Engineer: The target is a Roadblock/LAMTOR2 domain-containing protein, possibly just one domain of it. The site is mostly loops, bordered by strands and helices, and the binder is an antibody Fv, numbered sequentially along each chain.

Target sequence: MKLGVLRTQPGIVAGVLVGPDGLPLEMVGDGDVLAAELAELRHWIDRTTERLQAGRVTRIAFTSEKLEVVALASGDYVLGAAVARGLDTRPMQQALAKLALEVFDLPATEGL

Starting design: VH: EVQLVESGGGLVQPDGSLRLSCAVSGYSITDYGNWNWIRQTPGKGLEWVASVLYDGGTLYNPSVKGRITISRDGSKNTFYLQMNSLRAEDTAVYYCAKVTTEDGTLVLGVWGQGTLVTVSS VL: DIQLTQSPSSLSASVGDRVTITCRASKSTSKLSIKSVNWYQQKPGRAPKLLIYATDELQSGVPSRFSGSGSGTHFTLTISSLQPEDFATYYCQQRQLTEFTFGQGTKVEIK

A model of the two together, with the target as the first chain:
Amino acid sequence: MKLGVLRTQPGIVAGVLVGPDGLPLEMVGDGDVLAAELAELRHWIDRTTERLQAGRVTRIAFTSEKLEVVALASGDYVLGAAVARGLDTRPMQQALAKLALEVFDLPATEGL
Amino acid sequence: EVQLVESGGGLVQPDGSLRLSCAVSGYSITDYGNWNWIRQTPGKGLEWVASVLYDGGTLYNPSVKGRITISRDGSKNTFYLQMNSLRAEDTAVYYCAKVTTEDGTLVLGVWGQGTLVTVSS
Amino acid sequence: DIQLTQSPSSLSASVGDRVTITCRASKSTSKLSIKSVNWYQQKPGRAPKLLIYATDELQSGVPSRFSGSGSGTHFTLTISSLQPEDFATYYCQQRQLTEFTFGQGTKVEIK
Repeated sequence: MKLGVLRTQPGIVAGVLVGPDGLPLEMVGDGDVLAAELAELRHWIDRTTERLQAGRVTRIAFTSEKLEVVALASGDYVLGAAVARGLDTRPMQQALAKLALEVFDLPATEGL
Repeated sequence: EVQLVESGGGLVQPDGSLRLSCAVSGYSITDYGNWNWIRQTPGKGLEWVASVLYDGGTLYNPSVKGRITISRDGSKNTFYLQMNSLRAEDTAVYYCAKVTTEDGTLVLGVWGQGTLVTVSS
Repeated sequence: DIQLTQSPSSLSASVGDRVTITCRASKSTSKLSIKSVNWYQQKPGRAPKLLIYATDELQSGVPSRFSGSGSGTHFTLTISSLQPEDFATYYCQQRQLTEFTFGQGTKVEIK
């Protein structure tokens, strides 16, 4: 329901809101697969950022041969989306930023 | 208006080589996009062959791996299919096609009219 | 990775008939995919034309006699009352991320 805006993002493959127990609270597409991968990545990246005394990770983004992934994290929550490679990801990233304001109480960066 | 025009088809001998071109107008191939070759035979119908992405990334159907190369030239707004070691089964109409989106769904929304490649045997 | 099998491979029908074409997807090894199909119509000597995307959404300008349905690995295209201009070959197509797979096609012929 909150993630419905992701269904129409160009090339959308999956969207997910991951909760405190690492399980998906809301999904678009294959969101449960994405949830598992993002929870794992957040765990490992948090170890790095905490060793650097930089706190916990707030944003994960990567481009692979076939897929573009962006996730935002705060507290016990991760909000992420995966889209097919080759398309403009800015609409998806803006949608995530707006959703994060509703879920995380995060400062707006691009989604005013 | 995005338009795609194939060229370079024709008759070729077995084990020969051929380079197909797809001239793109109305859109820059270096802007966001996914550019494809699709071929069609009476026995197998439509078959995706290869893609080149806006940033130069490439993807291939495993069935053509090693003999076929997709490439592009942004200065000519054209992408290509280089086919080597041609066989009778490569006889087909070759289309170029652009991915478009419909409510987030990827579709092959713009097609050229096709160019016939005949491998004589 | 995915194979799409259409049924039937060809059919003969009269104007006004209801026509149903099925598309069955093989099991995918990919962990991420949108589990939907697109349908294309192709007339002789012409490039394919999109009819239906996302399993059941009609492309702009496509008559309402066309409809799509399905989920998982089983999908259908239905023409509720066949018209003379509907005699063509129909392809289902599914996407694995950025890669495209087509069914072998279904030719709809005049009886």

Analyst: All the structures and binding outcomes here are computed, not measured. Initially, the heavy chain meets the target's loops at Pro10 to Gly11 and Arg85 to Asp88, while the light chain covers its Val13, Asp30, Val33 and Lys66.

Engineer: Would heavy Thr101Ser + light Gln96Asp + light Thr98Val + light Glu99Val, in CDR-H3 and CDR-L3, be worth keeping?

Analyst: No, predicted binding declines. The variant has no reliable placement on the target. Replacing light Glu99 removes the charge that pairs with target Lys66, a plausible cost, but this round cannot separate the changes.

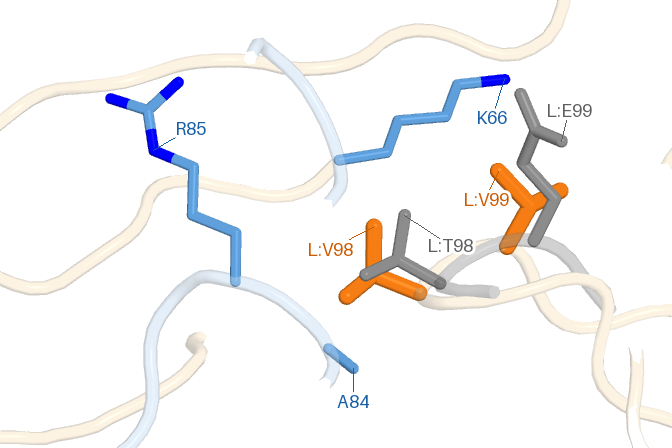
Light Thr98Val + Glu99Val near target Lys66, Ala84 and Arg85, with old side chains gray, new ones orange and target residues blue. Only one of the repeated predictions is pictured each time, with dashes for its possible hydrogen bonds; a bond that most other predictions lack is treated as absent in the text.

Engineer: Sort light Thr98Val alone into a bin: stronger binder, weaker binder or no change.

Analyst: Stronger binder, by prediction, so it becomes the current lead. Threonine rests against target Ala84 and Arg85; valine keeps those contacts and adds Lys66. Trading a hydroxyl for a methyl probably suits the alanine and the hydrocarbon stems of those charged side chains.

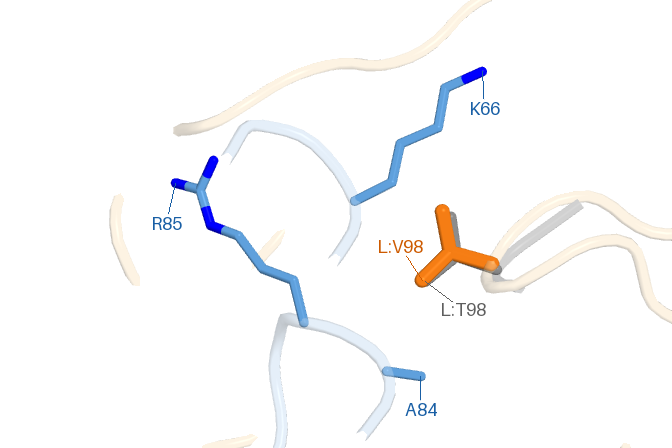
Light Thr98Val beside target Lys66, Ala84 and Arg85.

Engineer: What consequence does light Leu32Phe, in CDR-L1, have for binding?

Analyst: Essentially none is predicted, so leucine stays. The ring keeps leucine's contacts with target Val13, Asp30 and Val33 and also reaches Leu67. This largely hydrophobic patch seems to accept either side chain without rewarding extra bulk.

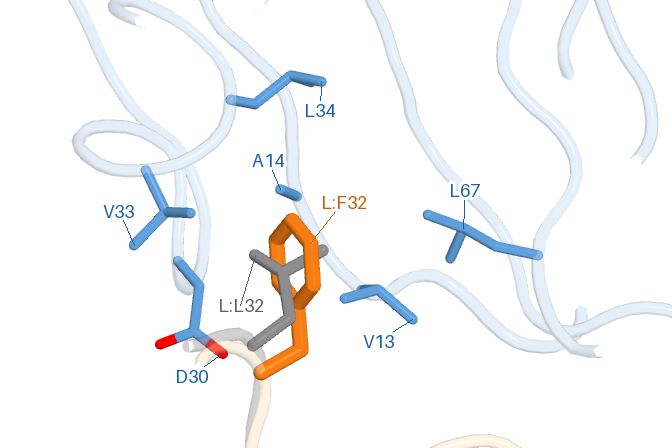
Light Leu32Phe among target Val13, Asp30, Val33 and Leu67.

Engineer: Could heavy Tyr32Glu, in CDR-H1, cost the binder some grip?

Analyst: No, the modelled grip tightens, and the change joins the current lead. The contacts don't readily explain it: tyrosine lies against target Leu87 and Asp88, whereas glutamate puts a negative charge near that aspartate, and heavy Gly33 loses its backbone hydrogen bond to target Gly86. New contacts from heavy Leu53, Tyr54 and Leu106 to target Gly86, Asp88 and Pro10, respectively, may compensate.

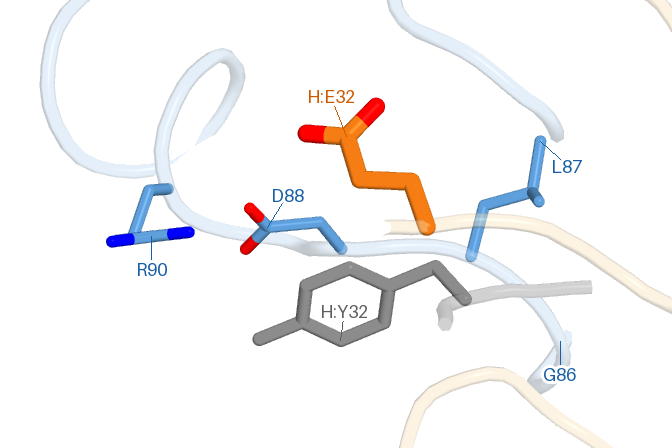
Heavy Tyr32Glu near target Leu87, Asp88 and Arg90.

Engineer: Does heavy Asn34Gly + Leu53Phe + Val99Lys + Thr101Ser, spanning the heavy CDRs, disrupt association?

Analyst: No, it is predicted to promote association, and the whole set enters the current lead. Heavy Phe53 covers target Arg85 and Gly86 as leucine does, heavy Ser101 keeps the contact with target Pro10, and heavy positions 34 and 99 remain marginal. Meanwhile heavy Tyr54 gains a backbone hydrogen bond to target Gly86 and a hydrogen bond to Arg90. Better seating of CDR-H2 may be the benefit, though no single change can take credit.

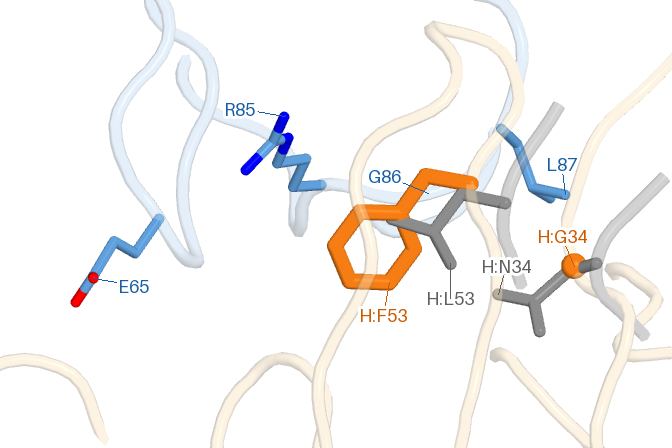
Heavy Leu53Phe + Asn34Gly near target Arg85, Gly86 and Leu87.

Engineer: True or false: heavy Ser101Gly would outperform the current lead.

Analyst: False, it is predicted to underperform by a wide margin. Serine sits against target Pro10, which glycine only grazes. The hydrogen bonds from heavy Gly104 to target Gly11 and from heavy Tyr54 to target Arg90 also disappear. A small side chain here may both supply contact and steady CDR-H3.

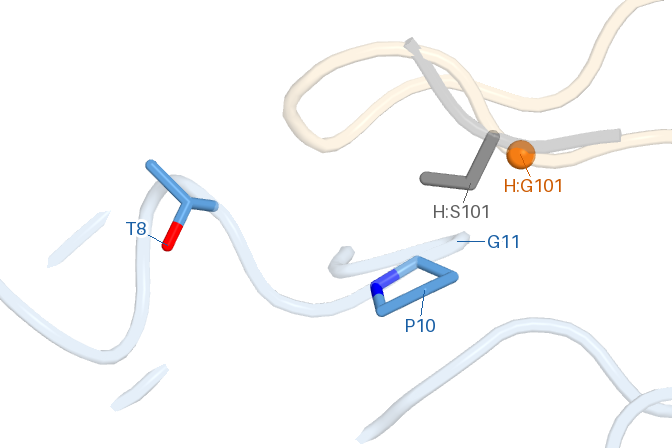
Heavy Ser101Gly beside target Thr8, Pro10 and Gly11.

Engineer: Would heavy Gly34Gln + heavy Asp103Tyr + light Leu32Phe + light Ser33Thr be worth adopting?

Analyst: No, predicted binding falls sharply. No dependable bound arrangement emerges. The heavy changes enlarge residues that skim the target, in CDR-H1 near its Gly86 and Leu87 and in CDR-H3 near its Arg7 and Thr8, so crowding is possible. Light Leu32Phe is neutral alone in an earlier design, making it a less likely cause.

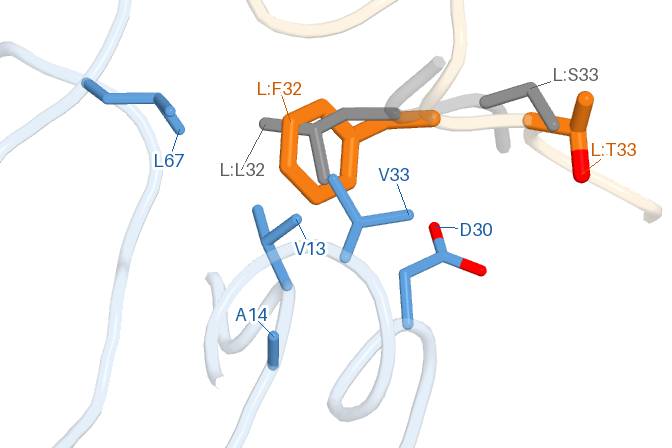
Light Leu32Phe + Ser33Thr near target Val13, Asp30, Val33 and Leu67.

Engineer: Which bin takes heavy Thr105Asn, in CDR-H3: stronger, weaker or no change?

Analyst: No appreciable change in predicted binding, so threonine stays. Neither residue keeps a consistent contact with the target, which probably explains why a polar swap is tolerated. Light Lys31 picks up target Val33, without evident benefit.

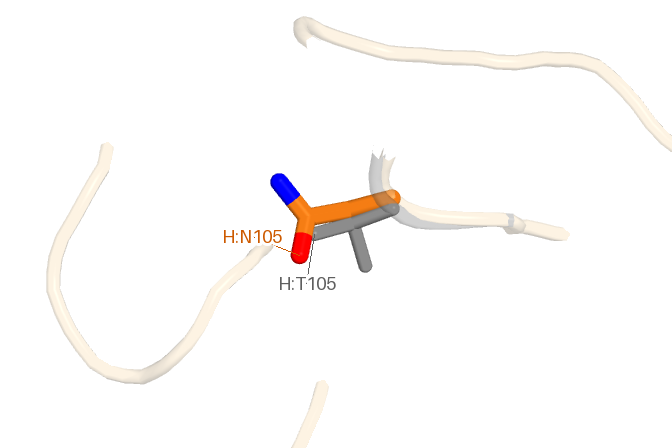
Heavy Thr105Asn, with no target residue close enough to be drawn.

Engineer: What does heavy Gly104Asp, next door, do to binding?

Analyst: Predicted binding becomes much weaker. Glycine forms backbone hydrogen bonds with target Thr8 and Gly11; aspartate keeps the Gly11 bond but merely leans against Thr8. Heavy Tyr54 also loses its bonds to target Gly86 and Arg90, gaining one to Glu68. A side chain may hinder this close backbone approach and shift the binder.

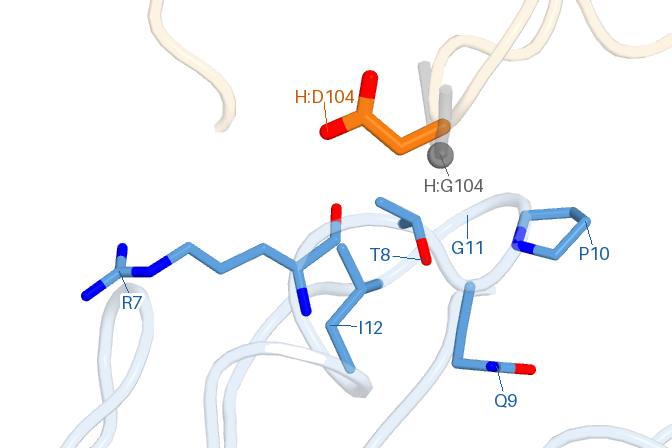
Heavy Gly104Asp beside the target stretch from Arg7 to Ile12.

Engineer: Could heavy Phe53His, in CDR-H2, loosen the grip?

Analyst: Yes, the computed grip loosens greatly. Histidine still lies against target Arg85 and Gly86, but heavy Tyr54 loses its backbone bond to Gly86 and its contacts with target Leu87 and Asp88. New backbone bonds elsewhere do not make up for it. Since leucine and phenylalanine both serve here, the more polar ring may be the problem.

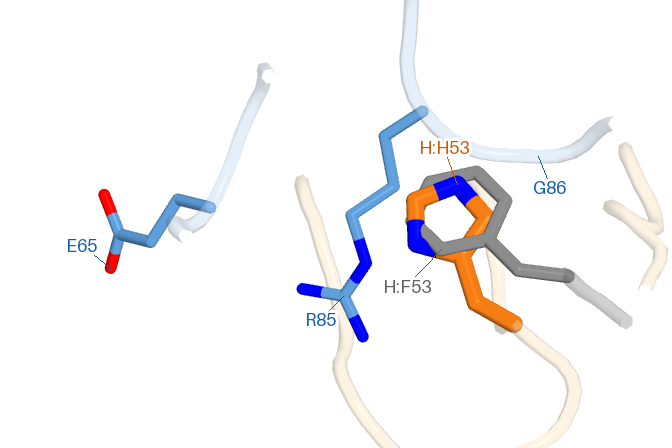
Heavy Phe53His near target Glu65, Arg85 and Gly86.

Engineer: Does heavy Gly33Phe + heavy Tyr54Ser + heavy Asp55Tyr + light Leu32Phe disrupt association?

Analyst: Yes, severely, according to the prediction. The complex cannot be modelled with confidence. The set removes the heavy Tyr54 ring from target Leu87 and Asp88, removes the charge with which heavy Asp55 pairs with target Arg85, and adds bulk to CDR-H1. Any of these could contribute.

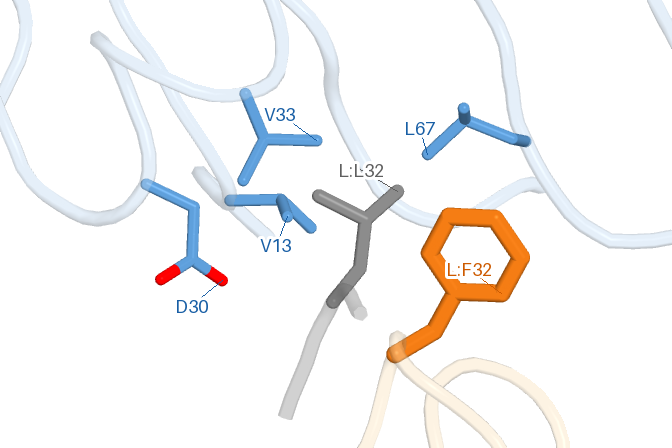
Light Leu32Phe near target Val13, Asp30, Val33 and Leu67, with the variant laid onto the earlier design's pose.

Engineer: True or false: heavy Gly33Tyr, in CDR-H1, would beat the current lead.

Analyst: False, its predicted binding is far poorer. Glycine only brushes target Gly86 and Leu87, while tyrosine makes real contact with Pro10 and Leu87. Yet heavy Tyr54 loses its bonds to target Gly86 and Arg90, gaining one to the Leu87 backbone. The added ring may win its contacts by displacing more valuable ones.

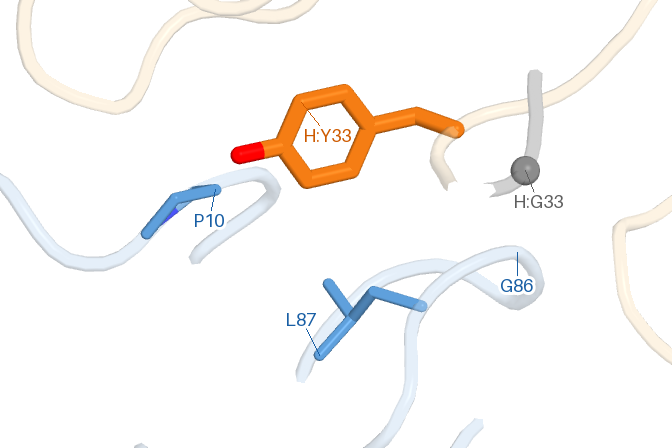
Heavy Gly33Tyr near target Pro10, Gly86 and Leu87.

Engineer: If heavy Asp55Gly, in CDR-H2, were adopted, would it be worth keeping?

Analyst: No, expected binding drops steeply. Aspartate forms a salt bridge with target Arg85, though it also sits near the like charge of Glu68. With glycine, no trustworthy placement remains. The salt bridge probably outweighs that repulsion, although glycine could also make the loop too flexible.

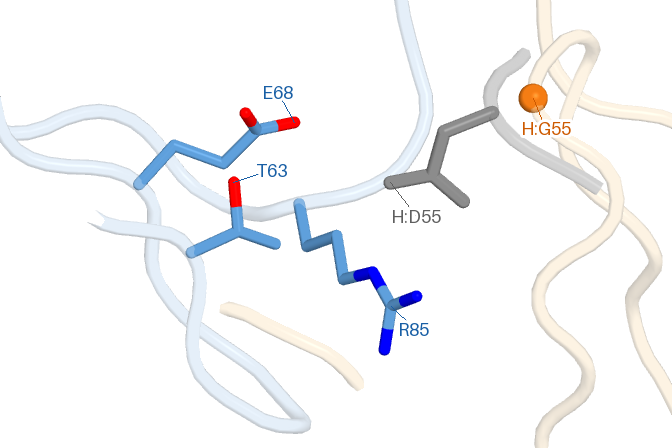
Heavy Asp55Gly near target Thr63, Glu68 and Arg85, with the variant laid onto the earlier design's pose.

Engineer: Is light Ser33Pro, in CDR-L1, a stronger binder, a weaker one or no different?

Analyst: A much weaker binder, by prediction. The serine's backbone hydrogen-bonds to target Asp30, whereas proline hardly reaches it, and light Leu32 loses target Val33. Proline lacks a backbone NH to donate and restricts the loop's shape, which could explain both losses.

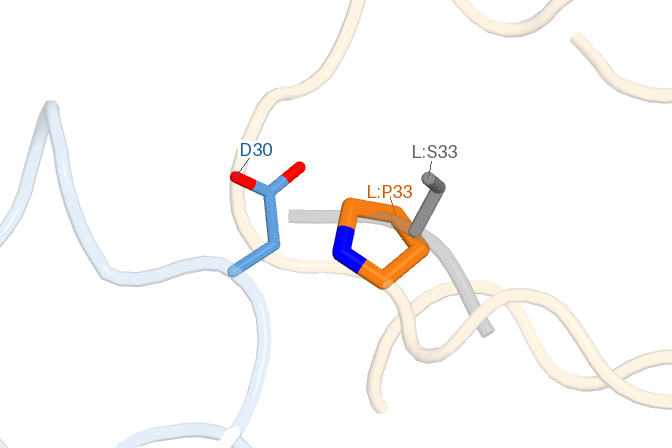
Light Ser33Pro beside target Asp30.

Engineer: What follows for binding from heavy Asp55Asn + heavy Ser101Asp + heavy Leu106Phe + light Leu97Ile?

Analyst: It becomes far weaker in the prediction. The bound arrangement is too uncertain to read. Asparagine cannot keep the salt bridge to target Arg85, the CDR-H3 changes add charge beside target Pro10 and bulk beside Gly11, and the CDR-L3 change reshapes a residue touching target Val13, Lys66 and Leu67. The lost charge echoes heavy Asp55Gly, but is not isolated here.

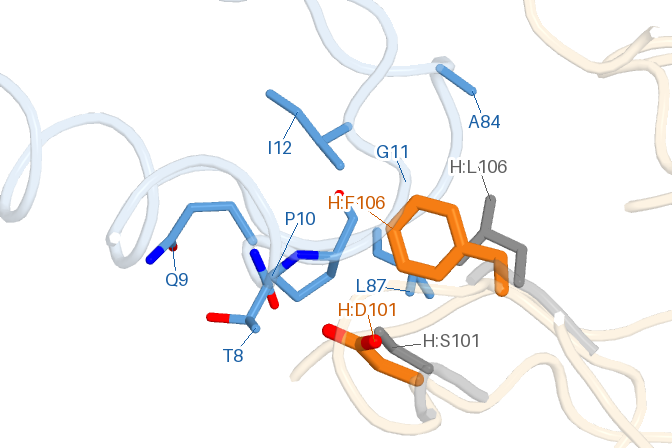
Heavy Leu106Phe + Ser101Asp near target Pro10, Gly11 and Leu87, with the variant laid onto the earlier design's pose.

Engineer: Could heavy Gly57Tyr + Leu59Glu + Ser101Tyr + Leu106Met, in CDR-H2 and CDR-H3, cost some grip?

Analyst: Yes, the predicted grip is far looser. Heavy Tyr57 reaches target Glu65 and Arg85, and heavy Tyr101 spreads across target Pro10, Gly11 and Leu87. However, heavy Glu59 keeps little of leucine's contact with target Lys66, heavy Met106 leaves target Gly11, and heavy Tyr54 again loses its bonds to target Gly86 and Arg90. Together, the changes appear to unseat the existing fit.

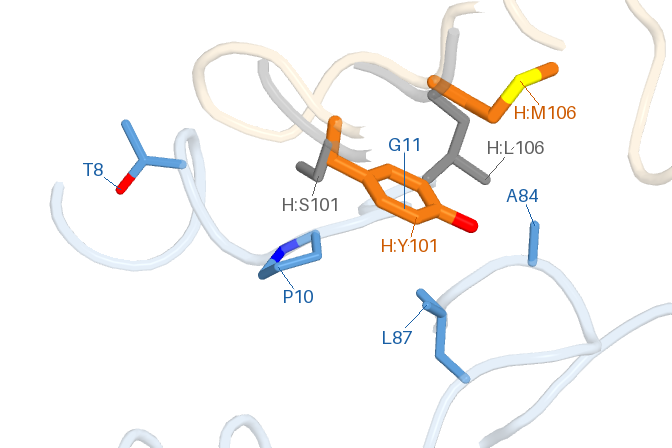
Heavy Ser101Tyr + Leu106Met near target Pro10, Gly11 and Leu87.

Engineer: Which design comes out best overall?

Analyst: The one carrying light Thr98Val and heavy Tyr32Glu + Asn34Gly + Leu53Phe + Val99Lys + Thr101Ser. It is predicted to bind far better than the start, with a confidently modelled interface. In it, heavy Glu32 lies against target Leu87 and Asp88 and hydrogen-bonds to the Asp88 backbone, despite the like charges.

Final design: VH: EVQLVESGGGLVQPDGSLRLSCAVSGYSITDEGGWNWIRQTPGKGLEWVASVFYDGGTLYNPSVKGRITISRDGSKNTFYLQMNSLRAEDTAVYYCAKKTSEDGTLVLGVWGQGTLVTVSS VL: DIQLTQSPSSLSASVGDRVTITCRASKSTSKLSIKSVNWYQQKPGRAPKLLIYATDELQSGVPSRFSGSGSGTHFTLTISSLQPEDFATYYCQQRQLVEFTFGQGTKVEIK

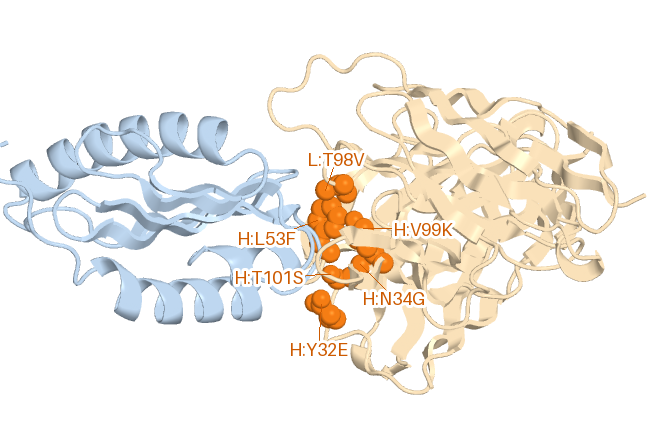
The whole final complex, with the target pale blue, the binder pale orange and side chains that differ from the start as orange spheres.

Engineer: So what does this target want from a binder?

Analyst: The predictions favor a close fit along the target's Arg85 to Arg90 stretch: a hydrophobic residue at heavy 53, tyrosine at heavy 54, aspartate at heavy 55 and glutamate over tyrosine at heavy 32. Near target Thr8 to Gly11, they favor a small side chain such as serine at heavy 101 and glycine at heavy 104. On the light chain, they favor leucine or phenylalanine at 32, a backbone able to bond with target Asp30 at 33, and valine at 98. Light Leu97, light Glu99 and heavy Leu59 also meet target Lys66, but are never changed alone.

The predictions argue against bulk at heavy 33, histidine at heavy 53, glycine at heavy 55 or 101, aspartate at heavy 104 and proline at light 33. Added contacts repeatedly fail to help when heavy Tyr54 loses its hold on the target's Gly86 loop.